Side-chain swaps in a minibinder against a Paracoccus META domain-containing protein

The target is a META domain-containing protein from Paracoccus.

Target sequence: MTSWPKLIPLLLMSACSTPELPEAQRINGVDWILVEMDGLPWGADVSLRIDGDRLTGVGPCNAYAAAQAATPPGFAARGIEPTDLPCADSERRRAEAEYIDRLGRVEAMRRDGSRLVLTGPGTEMIFAKREARGDEVF

Starting binder sequence: QSELERLLSRVMTPEEIEDFRRAYRKFAAKGLVKISEERAMELAAERIRVGKDPREAMADVMRAVPPEEQ

Modelled complex:
Amino acid sequence: MTSWPKLIPLLLMSACSTPELPEAQRINGVDWILVEMDGLPWGADVSLRIDGDRLTGVGPCNAYAAAQAATPPGFAARGIEPTDLPCADSERRRAEAEYIDRLGRVEAMRRDGSRLVLTGPGTEMIFAKREARGDEVF
Amino acid sequence: QSELERLLSRVMTPEEIEDFRRAYRKFAAKGLVKISEERAMELAAERIRVGKDPREAMADVMRAVPPEEQ
Repeated sequence: MTSWPKLIPLLLMSACSTPELPEAQRINGVDWILVEMDGLPWGADVSLRIDGDRLTGVGPCNAYAAAQAATPPGFAARGIEPTDLPCADSERRRAEAEYIDRLGRVEAMRRDGSRLVLTGPGTEMIFAKREARGDEVF
Repeated sequence: QSELERLLSRVMTPEEIEDFRRAYRKFAAKGLVKISEERAMELAAERIRVGKDPREAMADVMRAVPPEEQ
């Protein structure tokens, strides 16, 4: 009378695995390099990596970290904390201060093809993926 | 420990070592790093030895996770 012996408890299957986002949509764990600010090319060395609720990267003078206090497609860098490394170059200090200020204004993020776009009041930043950048030595 | 100190001394000045430890402790106090200070300094020295600048080495420290973390 019982014909459900084939009902395997689904609760015992690979519950330790979670689905990964498609690579084309992935934002987390990517080494993003700033290439445009407000429609203009950006030349200073800036990177960003997003790992869930944590932001890390470098500015022209310092490394930095922050909390990501919003849920995608929202973006909210909270408590942005740079290192305190020596930096004599005034152009790099100015560019870093500008980046940190703008990062604090960002309110939304989206992936646009291979690019990451961050937007907020008076601010648009476009990042490209780091290609073999750190290992490109002639 | 003395092996770490030898490694650090070969790639970093005393001032750079102090700057890194201070930055590590600041971020650790805020919950922004997941590895120990000893492991962080090992990692930083390794990155600098292979040509990364100090900013990139510290960013790597802030991203690092223990081997067993899921």

All structures are models, and the effects on binding are computed estimates that have not been tested by experiment.

The first variant changes binder Asp19 to Ala and Leu32 to Phe. On this prediction, the swaps would make binding much stronger. Asp19 in helix 2 only grazes target Pro86, whereas Ala19 rests against target Leu85. In the following loop, Phe32 extends the leucine's contact with target Ala65 to Ala66, Ala67 and Arg54, and makes a backbone hydrogen bond to Arg54. Covering small strand residues with a ring and removing a charge near a leucine could both help. The variant becomes the baseline.

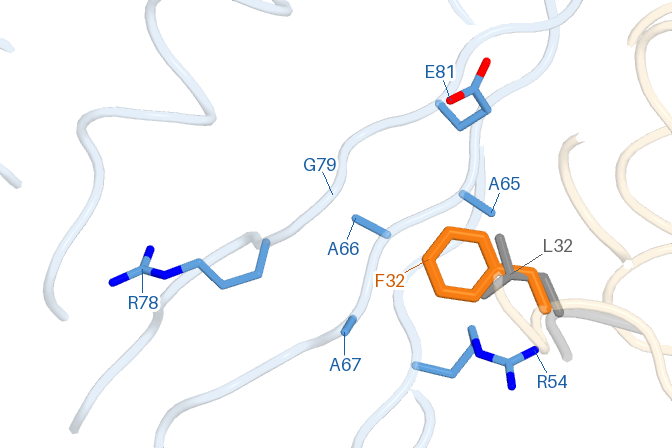
Leu32 to Phe near target Arg54 and Ala65 to Ala67, with the old side chain gray, the new one orange and target residues blue. Only one of the repeated predictions is pictured each time, with dashes for its possible hydrogen bonds; the description keeps to bonds found in a majority of the models.

As a result of Ala28 to Lys, Glu42 to Arg, Pro54 to Leu and Ala59 to Leu, predicted affinity is gained. Binder positions 28 and 42 have no steady target contact before or after. In helix 4, Leu54 turns a marginal contact with target Leu85 into packing, and Leu59 settles on target Thr56 and Gly57. The added nonpolar contact is a plausible cause, though no swap is isolated. All four enter the baseline.

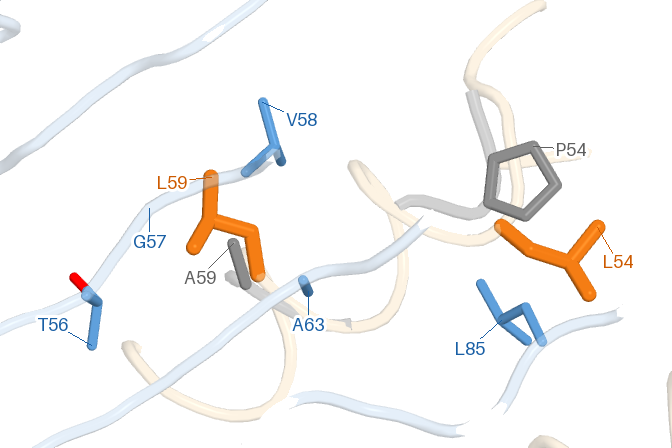
Ala59 to Leu and Pro54 to Leu, with target Thr56, Gly57, Val58 and Leu85.

For Phe27 to Tyr, Phe32 to Leu, Met58 to Ser and Met62 to Ala, modelled binding is weakened relative to the baseline. Tyr27 in helix 2 hydrogen-bonds to the target backbone at Ala65 and Glu81 but leaves Thr83, and Leu32 gives up target Ala66. In helix 4, the short Ser58 and Ala62 lose the methionines' packing on the target strands, which may outweigh the new hydrogen bonds. The baseline is kept.

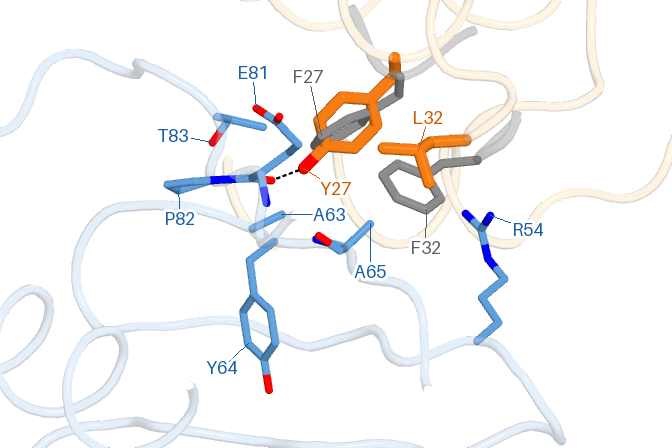
Phe27 to Tyr and Phe32 to Leu, with target Arg54, Ala65, Glu81 and Thr83.

The variant with Ala23 to Gln and Leu59 to Ala maintains its predicted affinity. Gln23 in helix 2 keeps the contact with target Thr83 and reaches Asp84, bonding to its backbone, while Ala59 withdraws from target Thr56 and Gly57. A gain may offset a loss, or neither may matter much. The swaps are not retained.

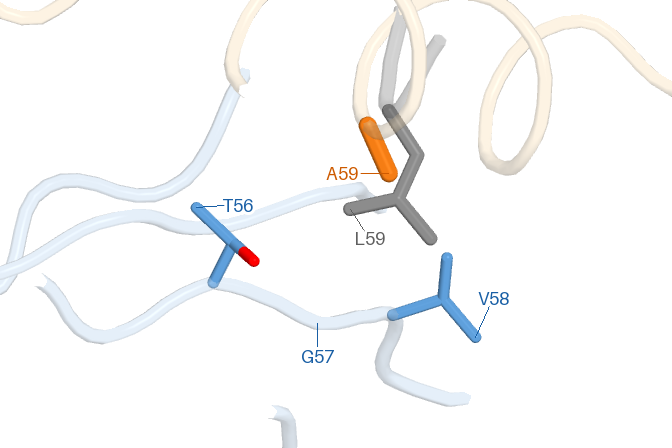
Leu59 to Ala beside target Thr56, Gly57 and Val58.

With Phe27 to Arg, Ile35 to Met, Leu59 to Glu and Arg63 to Glu in place, predicted binding falls sharply. The model finds no reliable placement for the binder, so new contacts cannot be assigned. In the baseline, Phe27 lies on target Glu81 and Thr83, Leu59 on Thr56 and Gly57, and Arg63 on Arg49, while Ile35 has no steady contact. Putting charges at two nonpolar packing positions is a possible cause. The baseline stands.

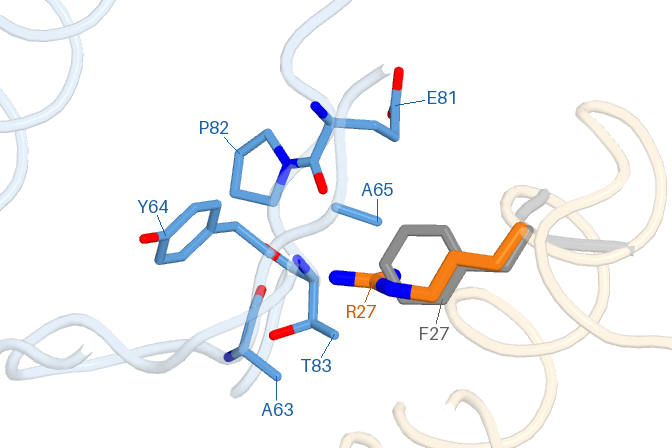
Phe27 to Arg near target Glu81 and Thr83, with the variant laid onto the earlier design's pose.

On this prediction, Phe27 to Met and Glu69 to Leu would make binding stronger. Met27 lies on target Glu81 and Thr83 as the phenylalanine does, and position 69, in the binder's tail, makes no steady contact either way. Elsewhere, binder Phe32 gains target Glu81 and Met62 gains Ala63, while binder Arg22 and Lys30 lose salt bridges. A flexible methionine may let its neighbors settle, but the contacts give no clear explanation. This variant becomes the baseline.

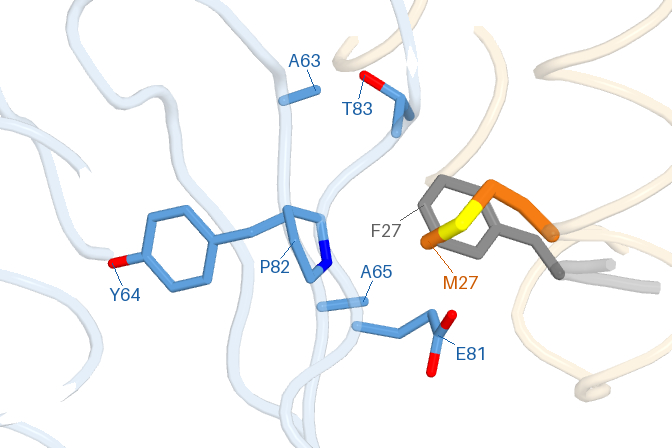
Phe27 to Met, with target Ala65, Glu81, Pro82 and Thr83.

As a result of Phe32 to Tyr and Leu54 to Arg, predicted affinity is neither gained nor lost. Tyr32 preserves the ring's contacts and adds a hydrogen bond to the backbone of target Gly79. The binder's new Arg54 has little contact with target Leu85, so the extra bond may compensate for lost packing. Neither swap is carried forward.

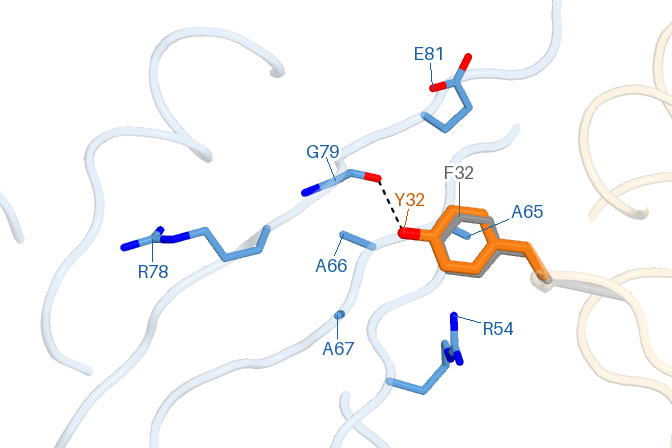
Phe32 to Tyr, with target Arg54, Ala65, Gly79 and Glu81.

For Ala23 to Ile, Lys30 to Arg, Phe32 to Met and Met58 to Ile, computed binding is greatly weakened. The binder shifts on the target. Ile23 and Ile58 both move from target Thr83 to Leu85, and Met32 slides toward target Ala63 and Tyr64. Arg30 forms a salt bridge with target Glu81 as binder Lys26 loses its own. Two branched side chains may fit poorly around Thr83, although the shift obscures individual effects. The baseline is unchanged.

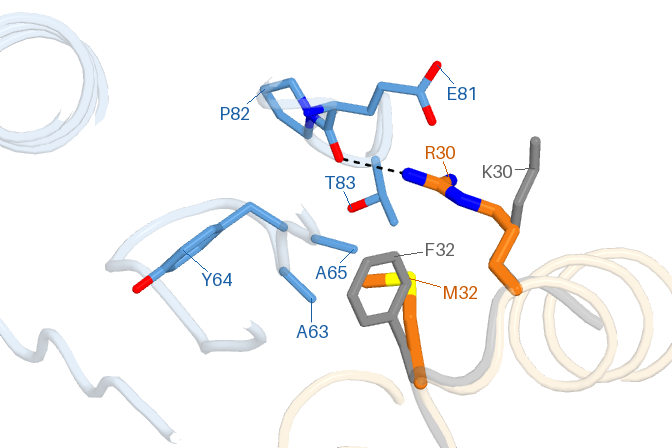
Phe32 to Met and Lys30 to Arg near target Ala65 and Glu81, with the old binder laid onto the new pose.

The variant with Ala23 to Gly, Lys30 to Met, Arg55 to Gln and Arg63 to Gln retains its predicted affinity. Gly23 loosens from target Thr83, while Met30 keeps target Glu81 and adds Ala65. In helix 4, Gln55 loses the salt bridge to target Asp45 but bonds to the backbone of Gly59 and Pro60. Gln63 gives up a hydrogen bond to target Thr56 but removes a positive charge near Arg49. The salt bridge thus appears dispensable in this combination. The baseline is kept.

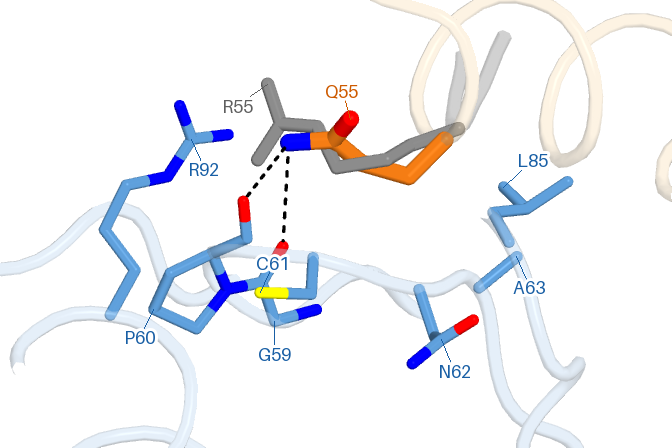
Arg55 to Gln beside target Gly59, Pro60, Cys61 and Asn62.

With Met27 to Lys and Arg63 to Asn in place, modelled binding drops steeply. Lys27 gains a salt bridge and a backbone hydrogen bond with target Glu81, and Asn63 bonds to target Arg54 and Thr56. However, the neighboring binder Lys26 loses its hold on target Glu81 and Pro82. The new lysine may compete with it and pay a cost for shedding water at a packed position. The variant is set aside.

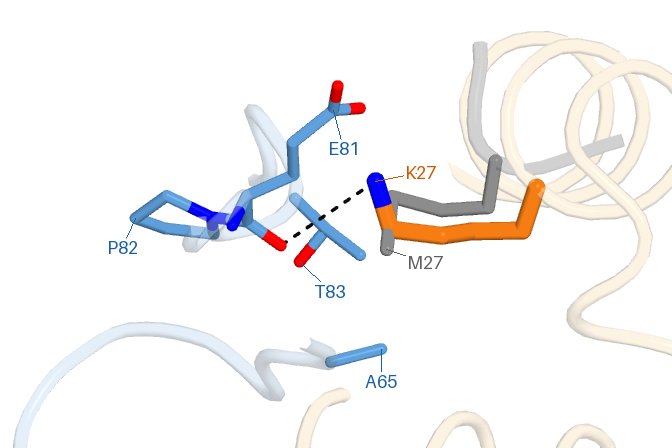
Met27 to Lys, with target Ala65, Glu81, Pro82 and Thr83.

On this prediction, Met27 to Tyr and Arg63 to Tyr would leave binding about the same. Tyr27 retains the packing on target Glu81 and Thr83, bonds to their backbone and reaches Ala65. Tyr63 keeps the arginine's contacts with target Arg49 and Thr56 without its charge. Both positions seem to accept a ring that preserves the existing contacts, but the baseline does not change.

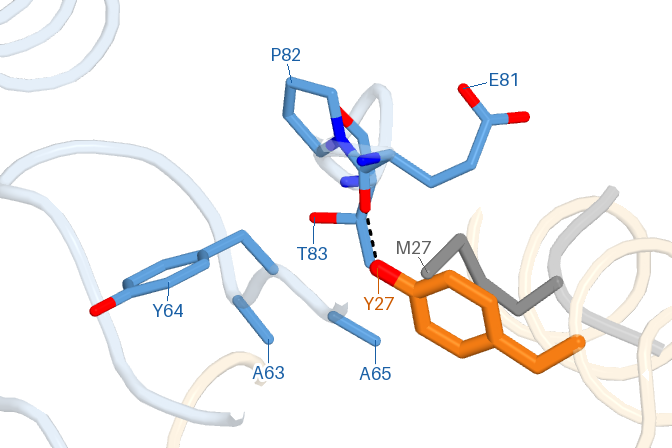
Met27 to Tyr, with target Ala65, Glu81 and Thr83.

As a result of Ala19 to Ser and Phe32 to Gln, computed affinity is essentially unaltered. Ser19 stays against target Pro86. Gln32 keeps target Ala65 and trades the ring's wider packing for hydrogen bonds to target Arg54 and Glu81. This suggests that a polar side chain can stand in for the ring if it engages these charged neighbors. The swaps are not adopted.

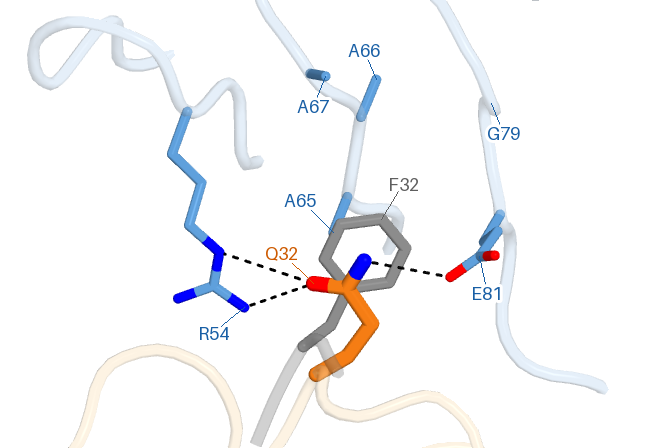
Phe32 to Gln, with target Arg54, Ala65 and Glu81.

For Phe32 to Leu, Glu56 to Gln, Met62 to Phe and Arg63 to Met, predicted binding is much weaker than the baseline's. Leu32 keeps only target Ala65 as a packing partner, and Gln56, like the glutamate, only brushes target Val58. Phe62 spreads from target Ala63 and Tyr64 onto Ala65 and Thr83, while Met63 loses the hydrogen bond to target Thr56. Crowding at 62 and thinner coverage at 32 are possible causes. The baseline stands.

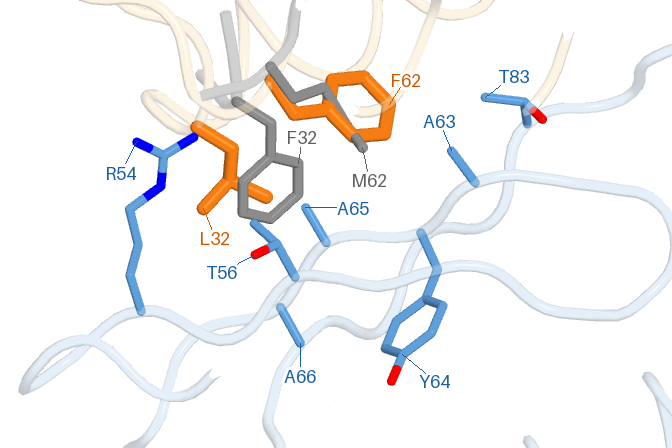
Met62 to Phe and Phe32 to Leu, with target Ala63, Tyr64, Ala65 and Thr83.

The predicted affinity of the variant with Phe32 to Trp and Arg55 to Met decreases. Trp32 covers much of the same surface as the phenylalanine, gaining target Ala67 but no longer packing on Arg54. Met55 still lies on target Val58, Cys61 and Asn62, yet loses both the Asp45 salt bridge and the Gly59 backbone bond. Unlike glutamine, methionine cannot donate a side-chain hydrogen bond, which may explain the decline. Neither swap is kept.

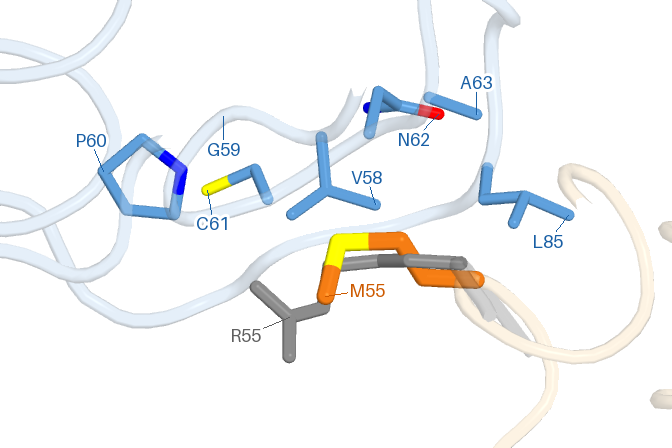
Arg55 to Met beside target Val58, Gly59, Cys61 and Asn62.

With Phe20 to Met, Leu54 to Ile, Arg55 to Lys and Glu56 to Gln in place, modelled binding stays level. Met20 in helix 2 loses only a faint contact with target Leu85, on which Ile54 still packs. Lys55 keeps the salt bridge to target Asp45 and lies along Val58 to Asn62, and Gln56 remains marginal. These conservative swaps seem to preserve the chemistry that matters. The baseline is retained.

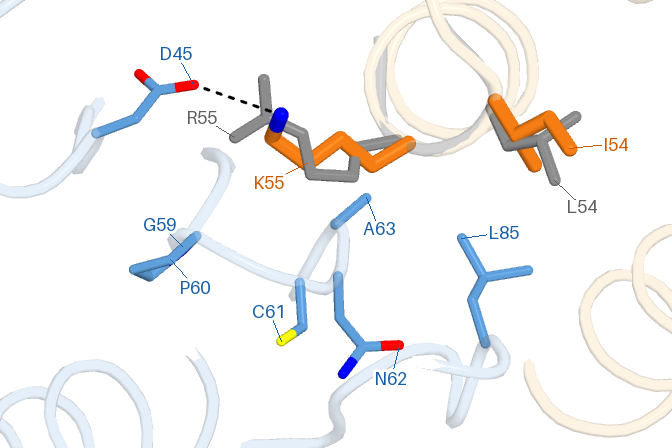
Arg55 to Lys and Leu54 to Ile, with target Asp45, Asn62 and Leu85.

On this prediction, Ala19 to Tyr, Leu54 to Pro, Leu59 to Ala and Arg63 to Phe would make binding far weaker. Tyr19 adds target Leu85 to its contact with Pro86, but Pro54 and Ala59 surrender the packing of both leucines. Phe63 moves from target Arg49 toward Tyr64 and Ala65 and loses the Thr56 hydrogen bond, while binder Arg55 loses its salt bridge. Helix 4 appears less well seated. The variant is discarded.

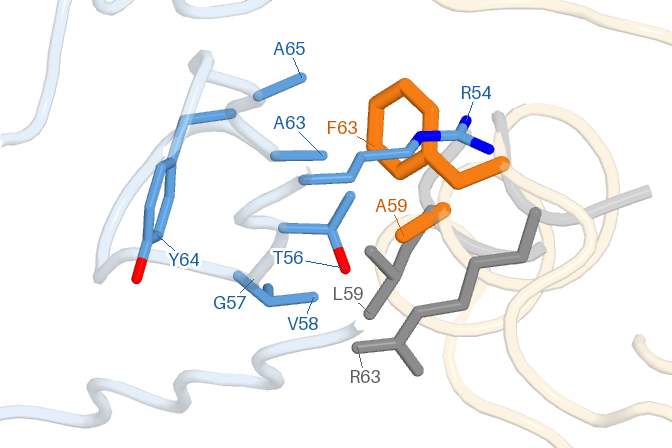
Arg63 to Phe and Leu59 to Ala, with target Thr56, Gly57, Tyr64 and Ala65.

As a result of Gly31 to Asn, Phe32 to His, Arg55 to Asp and Arg63 to Glu, some predicted affinity is lost. The backbone bond to target Arg54 passes from binder position 31 to His32, which packs only on Ala65. Asp55 cannot pair with target Asp45 or donate a bond to Gly59. Glu63 bonds to target Thr56 but forms no salt bridge with Arg49, so the charge reversal seems to offer little compensation. The baseline is kept.

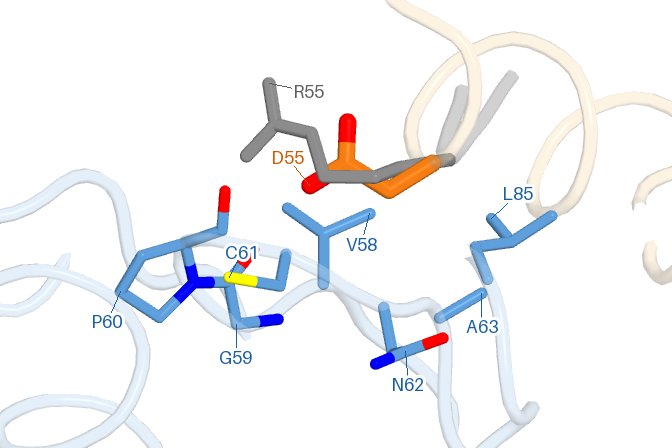
Arg55 to Asp beside target Val58, Gly59, Cys61 and Asn62.

For Lys26 to Trp and Arg55 to Leu, the modelled result is a large weakening of binding. Trp26 in helix 2 hydrogen-bonds to target Glu81 but loses the lysine's salt bridges to Glu81 and Asp84 and its bond to the Pro82 backbone. Leu55 retains only packing on target Cys61 and Asn62. Removing polar anchors from both helices together probably accounts for the loss. Neither swap is adopted.

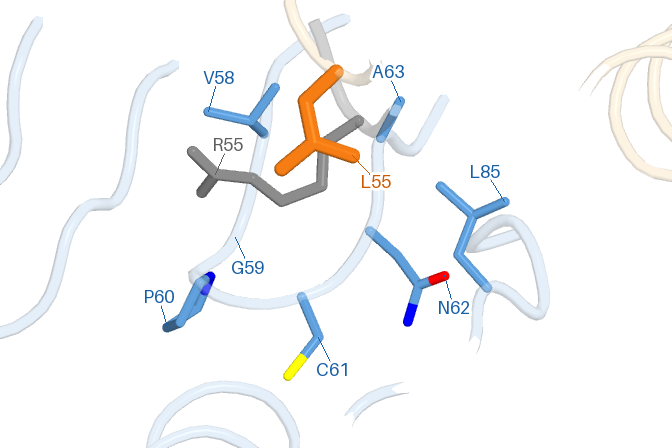
Arg55 to Leu, with target Gly59, Cys61 and Asn62.

The variant with Met27 to Asn and Glu56 to Lys shows a large decrease in predicted affinity. No dependable bound arrangement emerges. In the baseline, Met27 packs on target Glu81 and Thr83, whereas Glu56 hardly reaches target Val58. The short, polar asparagine is therefore the likelier cause, though the charge reversal may contribute. The baseline stands.

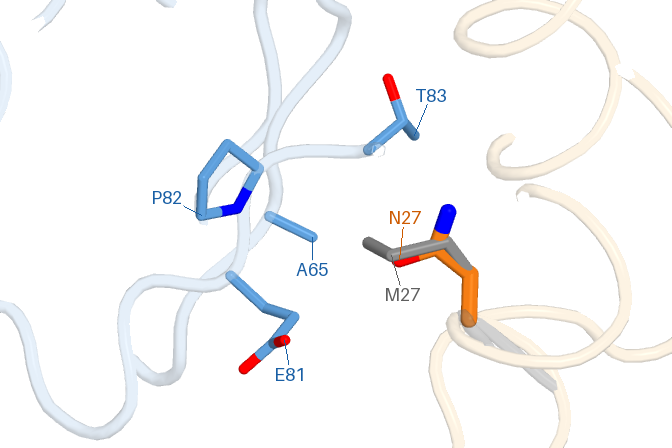
Met27 to Asn near target Glu81 and Thr83, with the variant laid onto the earlier design's pose.

The best design overall is the baseline established by Phe27 to Met and Glu69 to Leu. It also carries Asp19 to Ala, Ala28 to Lys, Leu32 to Phe, Glu42 to Arg, Pro54 to Leu and Ala59 to Leu. It is predicted to bind far better than the starting design, and its interface is modelled with confidence.

Final binder sequence: QSELERLLSRVMTPEEIEAFRRAYRKMKAKGFVKISEERAMRLAAERIRVGKDLREAMLDVMRAVPPELQ

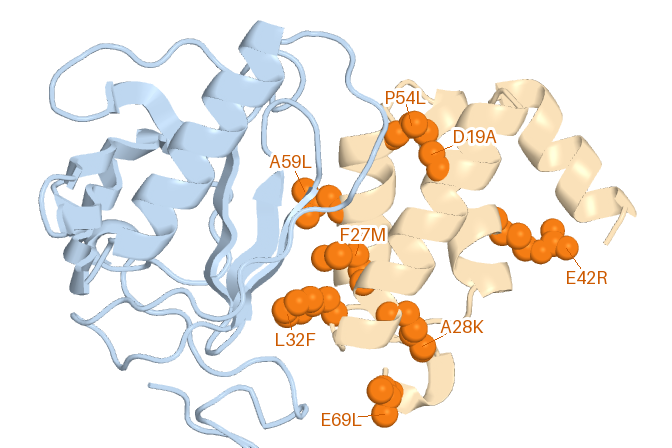
The whole final complex, with the target pale blue, the binder pale orange and side chains that differ from the start as orange spheres.

The predictions favor a binder that grips the target's Glu81 to Pro86 loop with helix 2 and covers the adjacent strands with helix 4 and the loop at position 32. Because every variant combines swaps, individual preferences remain inferences. On helix 2, they favor a small residue at 19, Lys26 facing the target's acidic Glu81 and Asp84, and Met or an aromatic residue at 27 over target Thr83. Position 32 suits Phe or Tyr across target Ala65 and Ala66, with hydrogen-bonding Gln as an alternative.

On helix 4, the predictions favor a long hydrogen-bond donor at 55, whether Arg, Lys or Gln, beside target Gly59 to Asn62. They also favor Met at 58 and 62 over target Ala63, with leucines at 54 and 59 as useful but replaceable packing. Position 63 accepts Arg, Gln or Tyr. The choices to avoid, each seen only in variants with weaker predicted binding, are charged or short polar residues at 27, nonpolar or acidic residues at 55, and replacements for Lys26, Met58 or Met62.